# A nanobody against a YXWGXW repeat protein

How does a binder grip a surface that mixes aromatic rings, prolines and arginines? Rings and prolines offer nonpolar faces, while arginine carries a positive charge on a flexible arm. Each binder side chain must repay the cost of displacing water from this mixture.

The target is a YXWGXW repeat-containing protein from Filimonas lacunae, possibly a single domain of it: MKTLWKSLTMMSIGALLLSSCASEVAVTEQPMAPVVVQTAPPYPGAVWIGGEWHPRGRQYYYVQPHYVRPRPSRTWQQGYWRSTPRGHVWQRGHWR

The starting binder is a 120-residue nanobody: QVQLQESGGGLVQPGGSLRLSCAASGLTSDKNQWSWYRQAPGKERELVATTIDDDGLTQYADSVKGRFTISRDNAKNTVSLQMNSLKPEDTAVYYCNLLDDEDGEYESYWGQGTQVTVSS

The two are predicted to dock like this:
Amino acid sequence: MKTLWKSLTMMSIGALLLSSCASEVAVTEQPMAPVVVQTAPPYPGAVWIGGEWHPRGRQYYYVQPHYVRPRPSRTWQQGYWRSTPRGHVWQRGHWR
Amino acid sequence: QVQLQESGGGLVQPGGSLRLSCAASGLTSDKNQWSWYRQAPGKERELVATTIDDDGLTQYADSVKGRFTISRDNAKNTVSLQMNSLKPEDTAVYYCNLLDDEDGEYESYWGQGTQVTVSS
């Protein structure tokens, strides 16, 4: 049964991926963001995306603040640093 | 993997012109925004110009308005910066930047930079 065989393979791979949670990087000190002055919107309805931190290996790299086009019926939720027992983790921004 | 390569920097006299170019390889999305940034010694990297998508919306730093023009060529996956009436304060390393939007996950790619020196 092809579906059951695929599910078994997926479960094994999925279990490894889930157990690792390799994408949640915690740092002991929040990295210092470059100073960025928010400019005037380039057009009506432009949405300011605040700076974001993306994991790369055991560190974070910075994605600078910028304007993007609005998404209809959605609001940007800015990311933030979340404190945990293991250090600080960046909570990613998203469209809500 | 997206890679960016700048070209066109150099030494020029005040009042002169340069055209910077940046080419992308490995680009898989058409929802992207090109920018030029610059960083002079001892200063923070600053936005110079940006263009959003292929509809020609642009933004310029006040210090370069009327002198610099950003343009993009989607067929070649390139962005250019025409710099006219150059001043000594335009001296900096110029960086090409591409922001790729994939479902609200903005990825930022940078070139290695090209030096522009405006000196008499």
């Amino acid at each position: 049964m092809k579906t059951l065989w695929k599910s078994l393979t997926m479960m094994s791979i999925g279990a490894l991926l889930l157990s690792s949670c390799a994408s949640e990087v915690a740092v002991t000190e929040q990295p210092m963001a470059p100073v960025v002055v928010q400019t005037a919107p380039p057009y009506p309805g432009a949405v300011w995306i605040g700076g974001e931190w993306h994991p790369r290996g055991r560190q974070y790299y910075y994605v600078q603040p910028h304007y993007v086009r609005p998404r209809p019926s959605r609001t940007w939720q800015q990311g933030y640093w979340r404190s945990t027992p293991r250090g600080h983790v960046w909570q990613r921004g998203h469209w809500r | 993997q997206v890679q960016l390569q700048e070209s066109g920097g150099g030494l020029v006299q005040p009042g002169g012109s340069l055209r910077l170019s940046c080419a992308a390889s490995g680009l898989t999305s058409d929802k992207n925004q090109w920018s030029w940034y610059r960083q002079a010694p001892g200063k923070e990297r600053e936005l110079v110009a940006t263009t959003i998508d292929d509809d020609g919306l642009t933004q310029y730093a006040d210090s370069v308005k009327g002198r610099f023009t950003i343009s993009r060529d989607n067929a070649k996956n390139t962005v250019s910066l025409q710099m006219n009436s150059l001043k000594p304060e335009d001296t900096a390393v110029y960086y090409c930047n591409l922001l790729d939007d994939e479902d609200g996950e903005y990825e930022s790619y940078w070139g290695q930079g090209t030096q522009v020196t405006v000196s008499s």

All structures and binding effects here are predicted by computer, not measured. Numbering runs sequentially along each chain rather than by an antibody scheme. Each mutant is compared with the parent sequence, the best design up to that point.

## D101Q

The binder's Asp101, in the CDR3 loop, forms a salt bridge with target Arg71. For the D101Q mutant, predicted affinity relative to the parent sequence falls sharply. No reliable binding geometry emerges. Glutamine can hydrogen-bond but is neutral, so the lost charge is a likely cause.

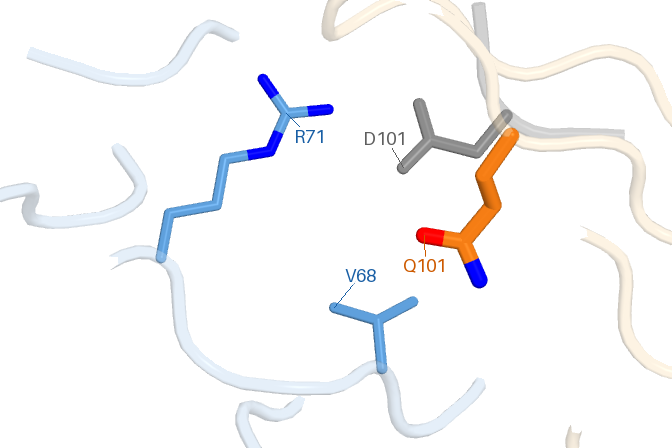
D101Q overlaid on the parent's pose near target Val68 and Arg71, with the old side chain gray, the new one orange and the target blue. Dashes in these pictures mark polar contacts in a single prediction; only those that persist from model to model count as bonds in the text.

## Q33I, I52W, D53W and E105S

Gln33 in CDR1 hydrogen-bonds to the backbone of target Tyr67. In CDR2, Ile52 rests against target Tyr43 and Asp53 pairs with target Arg69, while Glu105 in CDR3 pairs with target Arg92. This mutant is expected to bind far more weakly, and its placement is uncertain. Losing two salt bridges while adding two bulky rings may be too much.

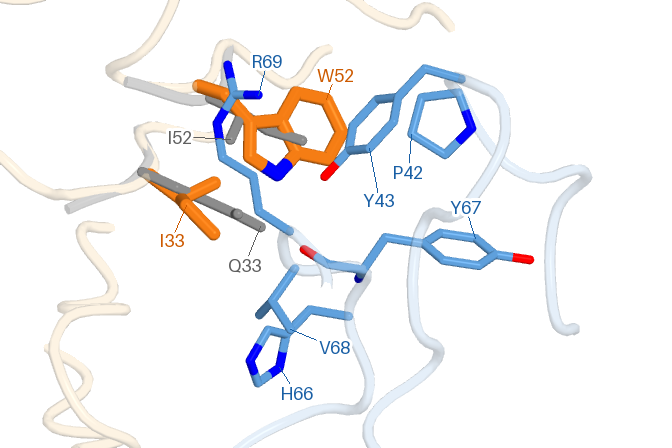
I52W and Q33I overlaid on the parent's pose near target Tyr43, Tyr67 and Arg69.

## I52F

Here the binder's Ile52, the neighbor of target Tyr43, changes alone. The prediction is a large gain, and I52F is carried forward. Phe52 lies against target Pro42 and framework Glu44 reaches target Val35, although Glu105 loses its packing against target Arg92. A flat, nonpolar ring probably makes a good cover for proline.

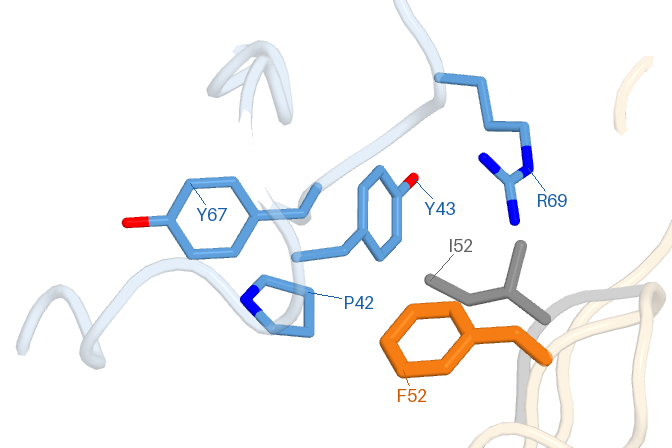
I52F with target Pro42, Tyr43, Tyr67 and Arg69.

## L57Y and G104W

Leu57 in CDR2 contacts target Tyr43, and Gly104 in CDR3 only grazes target Arg71, Trp76 and Trp95. With these changes, the binder ends up much worse in the prediction. There is no dependable structure to explain why.

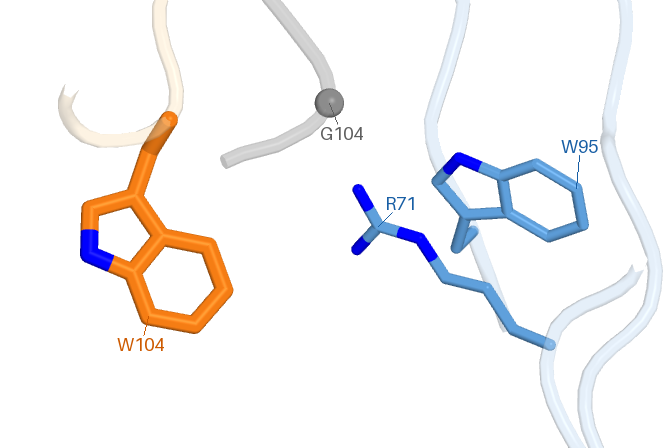
G104W overlaid on the parent's pose near target Arg71 and Trp95.

## L99I and G104I

Leu99 in CDR3 leans on target His66, while Gly104 contributes little contact. For this pair, computed affinity drops steeply, and no clear pose results. Isoleucine branches next to the backbone, which might strain the loop at either position.

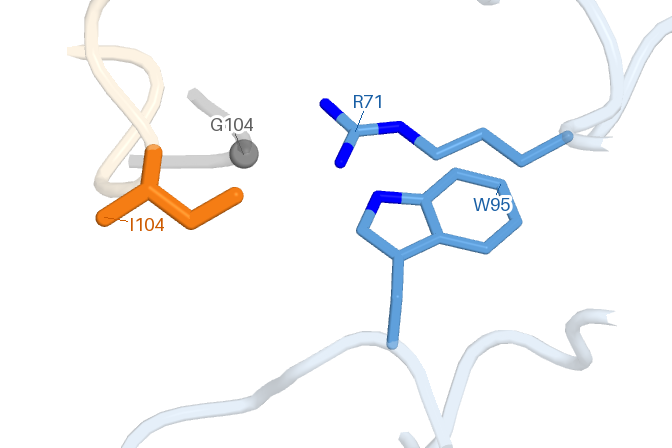
G104I overlaid on the parent's pose near target Arg71 and Trp95.

## L57V, L99F, Y106K and E107H

Leu57 and Leu99 touch target Tyr43 and His66, respectively. Tyr106 in CDR3 nestles among target Ile49, His66, Val68 and Trp76 and hydrogen-bonds to target Trp95. Glu107 hydrogen-bonds to target His54 and Tyr61.

The mutant is predicted to bind far more weakly, with no settled orientation. Lysine in a largely nonpolar niche is one suspect among four.

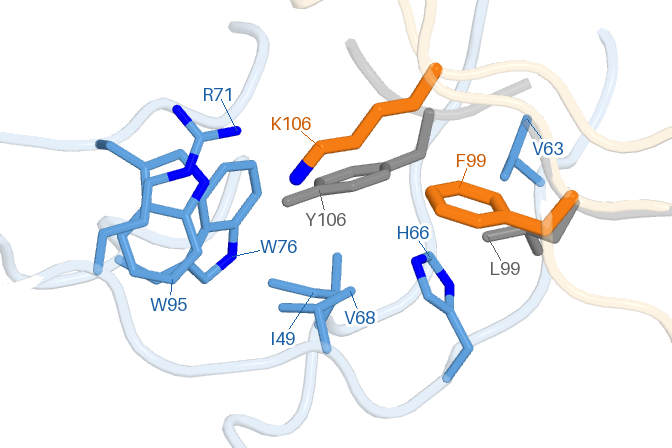
Y106K and L99F overlaid on the parent's pose near target Ile49, His66, Val68 and Trp76.

## D53E, G56R, L57Y and D100E

Of these binder positions, three in CDR2 and one in CDR3, only Leu57 has a steady partner in the parent sequence, target Tyr43. The calculation shows an improvement, and all four changes are kept.

Tyr57 stays against target Tyr43, Glu53 just reaches target Arg69, and Arg56 and Glu100 make no lasting contact. The Gln33 hydrogen bond and Glu105 packing return. Contact between the two tyrosine rings may help, but no single change can take the credit.

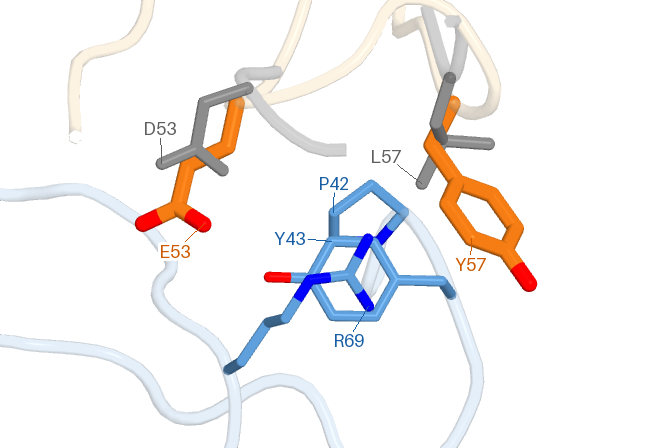
L57Y and D53E with target Pro42, Tyr43 and Arg69.

## E105Q

The binder's Glu105 both lies along target Arg92 and forms a salt bridge with it. As for E105Q, modelled binding ends up worse. Gln105 keeps the packing but loses the bridge, suggesting that the charge is useful in this parent sequence.

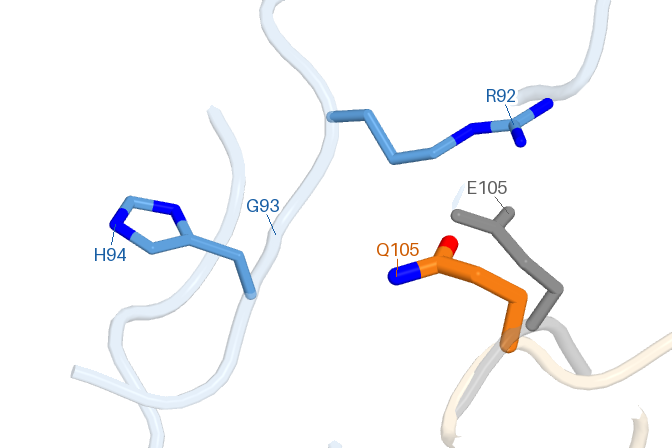
E105Q with target Arg92, Gly93 and His94.

## F52I, E53D, R56G and Y57L

These changes restore the starting CDR2. Phe52 covers target Pro42 and Tyr43, Tyr57 also touches that tyrosine, Glu53 brushes target Arg69, and Arg56 has no partner. Predicted affinity falls a long way.

Ile52 and Leu57 retain the same partners, and Asp53 replaces Asp54 in bridging to target Arg69. The contacts alone do not explain the loss, though rings may fit this patch better.

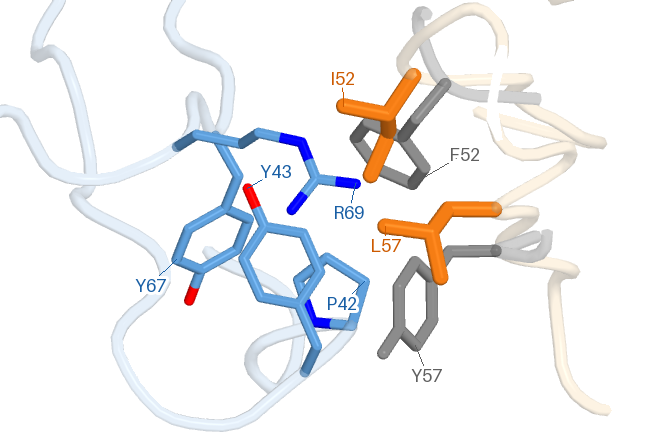
F52I and Y57L with target Pro42, Tyr43, Tyr67 and Arg69.

## F52H, Y57F, E105D and S108N

Phe52 and Tyr57 sit on the target's Pro42–Tyr43 patch, and Glu105 pairs with target Arg92. Ser108 in CDR3 touches target Val63 and hydrogen-bonds to target Gln64. Much weaker binding is expected of this mutant.

His52 shifts to target Arg69, Phe57 adds contacts with target Arg69 and Pro70, and Asp105 keeps only the salt bridge. Asn108 loses the hydrogen bond, as does Gln59 with target Thr39. The cost is probably spread across both loops.

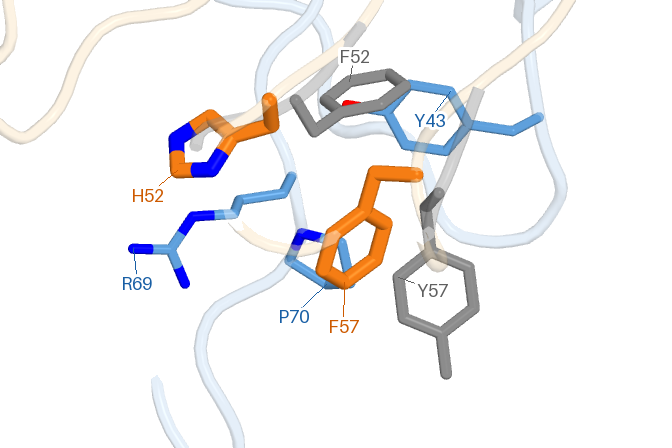
Y57F and F52H near target Tyr43, Arg69 and Pro70, with the old binder overlaid on the new pose.

## G104F, E105D, Y106F and E107W

This CDR3 stretch runs from the lightly engaged Gly104, through Glu105 at target Arg92, to the hydrogen-bonding Tyr106 and Glu107. The prediction registers a large loss.

Phe104 gains contact with target Arg71 and Trp95, and Asp105 keeps its bridge. Phe106 still fills the niche but has no hydroxyl for target Trp95, while Trp107 gives up the hydrogen bonds to target His54 and Tyr61. Extra nonpolar surface apparently cannot make up for them.

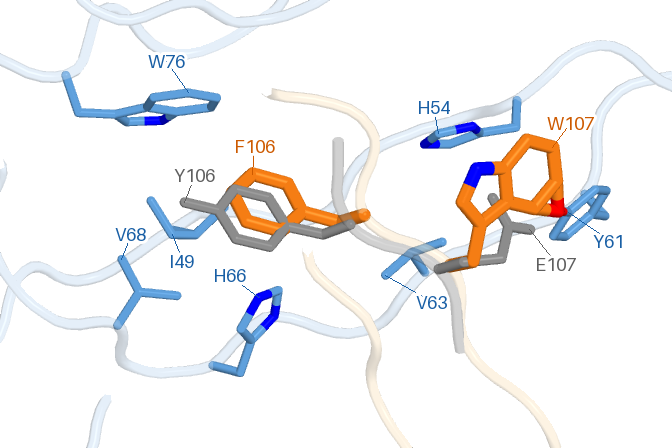
Y106F and E107W with target Ile49, His54, Tyr61, His66 and Trp76.

## E105D and Y106E

Glu105 pairs with target Arg92, and Tyr106 occupies the niche beside target Trp76. The binder ends up far worse in the model, with no convincing pose. Burying a carboxylate where a ring sat is probably costly, though the shorter Asp105 may contribute.

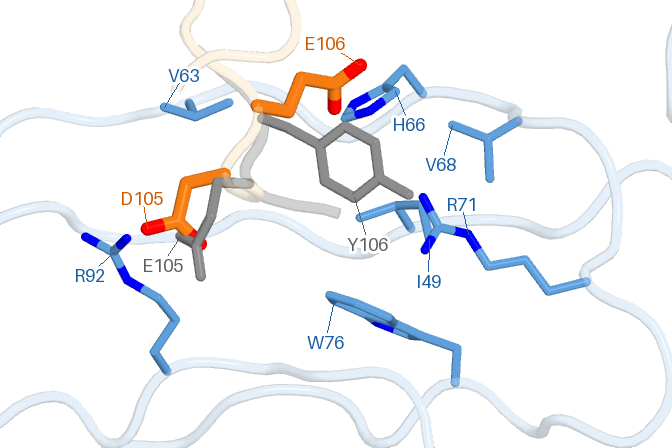
Y106E and E105D overlaid on the parent's pose near target Val68, Trp76 and Arg92.

## N97G, L99F, D103E and Y106R

In CDR3, Asn97 hydrogen-bonds to target Gln64, Leu99 touches target Gln64 and His66, Asp103 pairs with target Arg71, and Tyr106 fills its niche. For this mutant, computed affinity falls heavily, and the geometry is unresolved. Like the lysine and glutamate mutants, it suggests that a charge suits position 106 poorly, though none tests this alone.

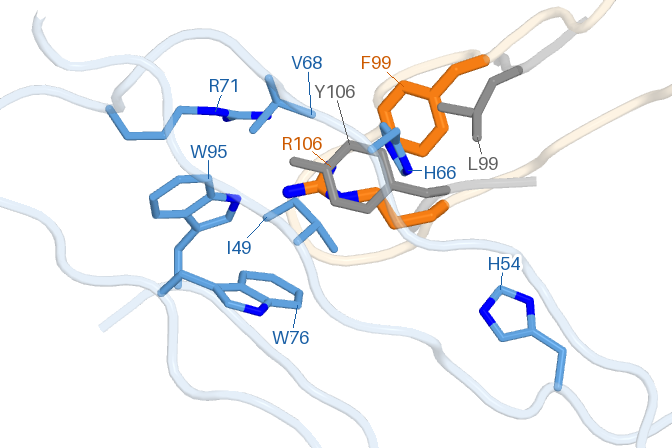
Y106R and L99F with target Ile49, His66, Val68 and Trp76.

## Y57L and E107I

Tyr57 contacts target Tyr43, and Glu107 hydrogen-bonds to target His54 and Tyr61. The mutant is expected to bind much more weakly. Leu57 keeps its partner and Glu105 now touches target His54, but Ile107 scarcely reaches either former partner. The missing hydrogen bonds are a plausible cause, perhaps along with the lost ring.

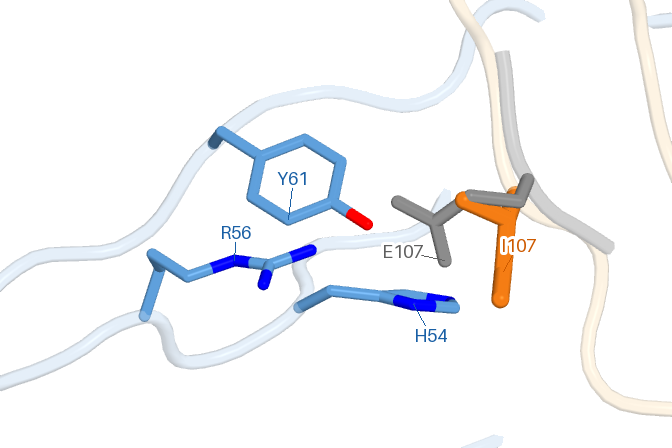
E107I with target His54, Arg56 and Tyr61.

## F52W, L99Y, D101Q and D103P

Phe52 covers target Pro42 and Tyr43, Leu99 meets target Gln64 and His66, and both aspartates pair with target Arg71. The predicted result is a steep decline, without a trustworthy structure. D101Q is damaging alone, and removing the second acid may compound it.

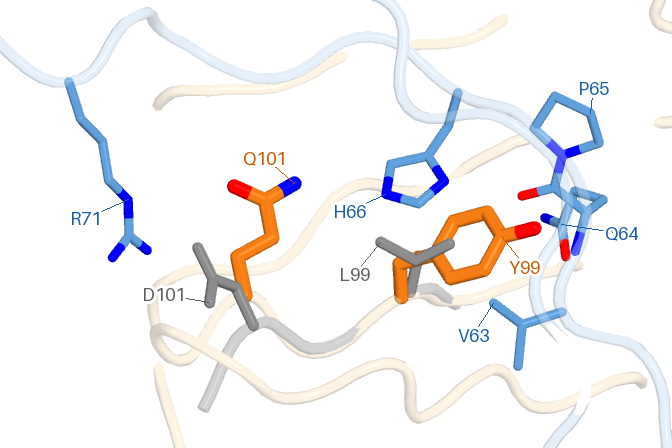
L99Y and D101Q overlaid on the parent's pose near target Gln64, His66 and Arg71.

## Q33S and G104W

Gln33 hydrogen-bonds to the backbone of target Tyr67, and Gly104 skims target Arg71, Trp76 and Trp95. With this pair, the binder ends up binding better in the prediction, and both changes enter the parent sequence.

Ser33 has no steady contact, but Trp104 spreads across target Arg69, Pro70, Arg71, Pro72 and Trp95. Asp101 switches from target Arg71 to Arg69, which loses binder Asp54 and is now near the like-charged binder Lys31. The broad indole probably outweighs these costs. G104W fares badly in the earlier pairing with L57Y, so its value seems to depend on context.

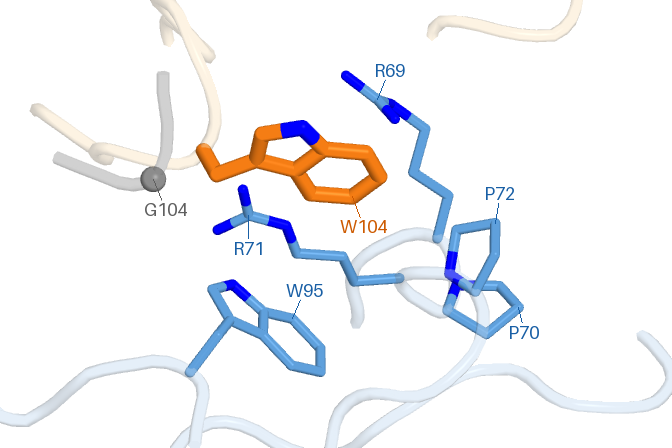
G104W with target Arg69, Pro70, Arg71, Pro72 and Trp95.

## E105Q

In this parent sequence, Glu105 bridges to target Arg92 without packing against it. For the E105Q mutant, predicted affinity stays about level, and the change is not kept. Gln105 makes only glancing contact, so the bridge seems to matter less with Trp104 next door.

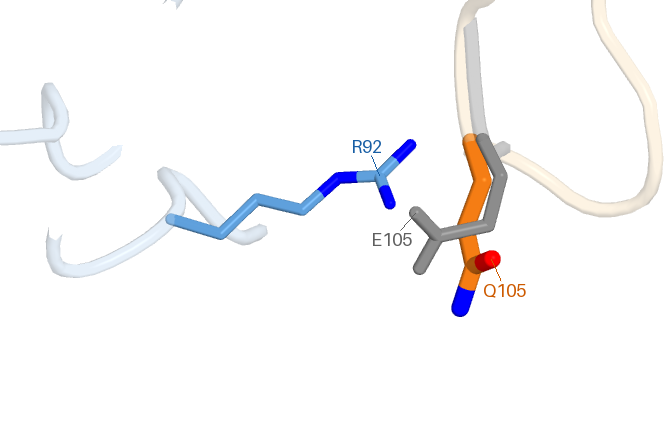
E105Q with target Arg92.

## W104D

The binder's Trp104 covers target residues Arg69 to Pro72, along with Trp95. The W104D mutant is expected to bind more weakly. Asp104 bridges to target Arg71 and Arg74 and still touches target Trp95, but leaves the prolines. These solvent-exposed ion pairs seem to be worth less than broad packing.

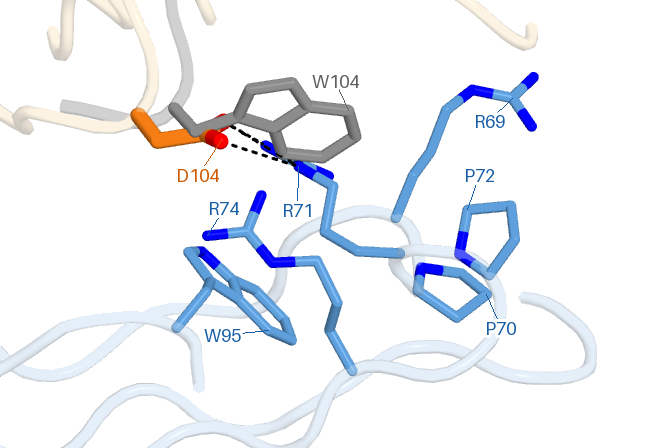
W104D with target Pro70, Arg71, Pro72, Arg74 and Trp95.

## W104G

This change removes the same wide-reaching tryptophan while leaving Ser33 in place. The calculation shows a drop in affinity. Gly104 makes only faint contacts, and Asp101 returns to target Arg71. With position 104 isolated, the tryptophan itself appears to help.

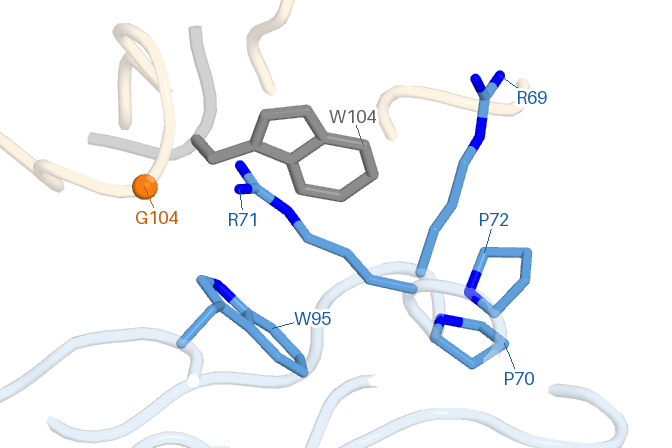
W104G with target Arg69, Pro70, Arg71, Pro72 and Trp95.

## What the predictions favor

The best design carries Q33S, I52F, D53E, G56R, L57Y, D100E and G104W. It has a confidently modelled interface and is predicted to bind far better than the start.

Its sequence is: QVQLQESGGGLVQPGGSLRLSCAASGLTSDKNSWSWYRQAPGKERELVATTFEDDRYTQYADSVKGRFTISRDNAKNTVSLQMNSLKPEDTAVYYCNLLEDEDWEYESYWGQGTQVTVSS

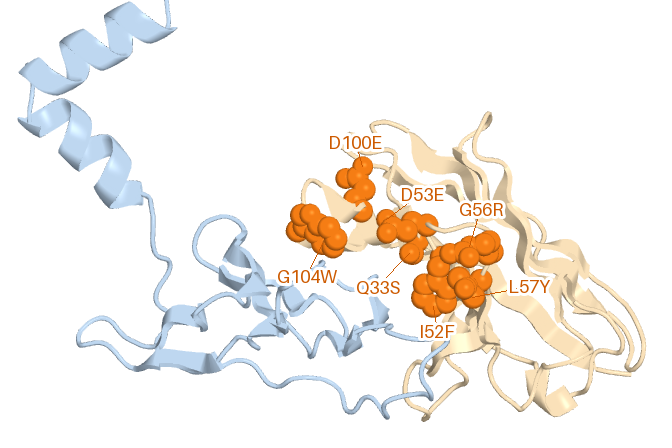
The final complex, with the target pale blue, the binder pale orange and side chains that differ from the start as orange spheres.

The predictions favor aromatic rings over the target's proline-rich patches: Phe52 and Tyr57 at target Pro42 and Tyr43, and, in a suitable background, Trp104 across target Arg69 to Pro72. Acids complement the target's arginines, with a clear case for Asp101 and a context-dependent one for Glu105.

They also favor keeping Tyr106 in its niche by target Trp76 and Trp95, Glu107 at target His54 and Tyr61, and Leu99 at target His66. The hydrogen bonds from Asn97 and Ser108 to target Gln64, and from Gln59 to target Thr39, persist as well. Evidence at these positions comes from combined changes or retained contacts, so it is less direct.

The changes to avoid are neutralizing position 101, placing a charge at 106, trading the hydrogen bonds at 107 for nonpolar bulk, and giving up the ring at 104 for extra salt bridges.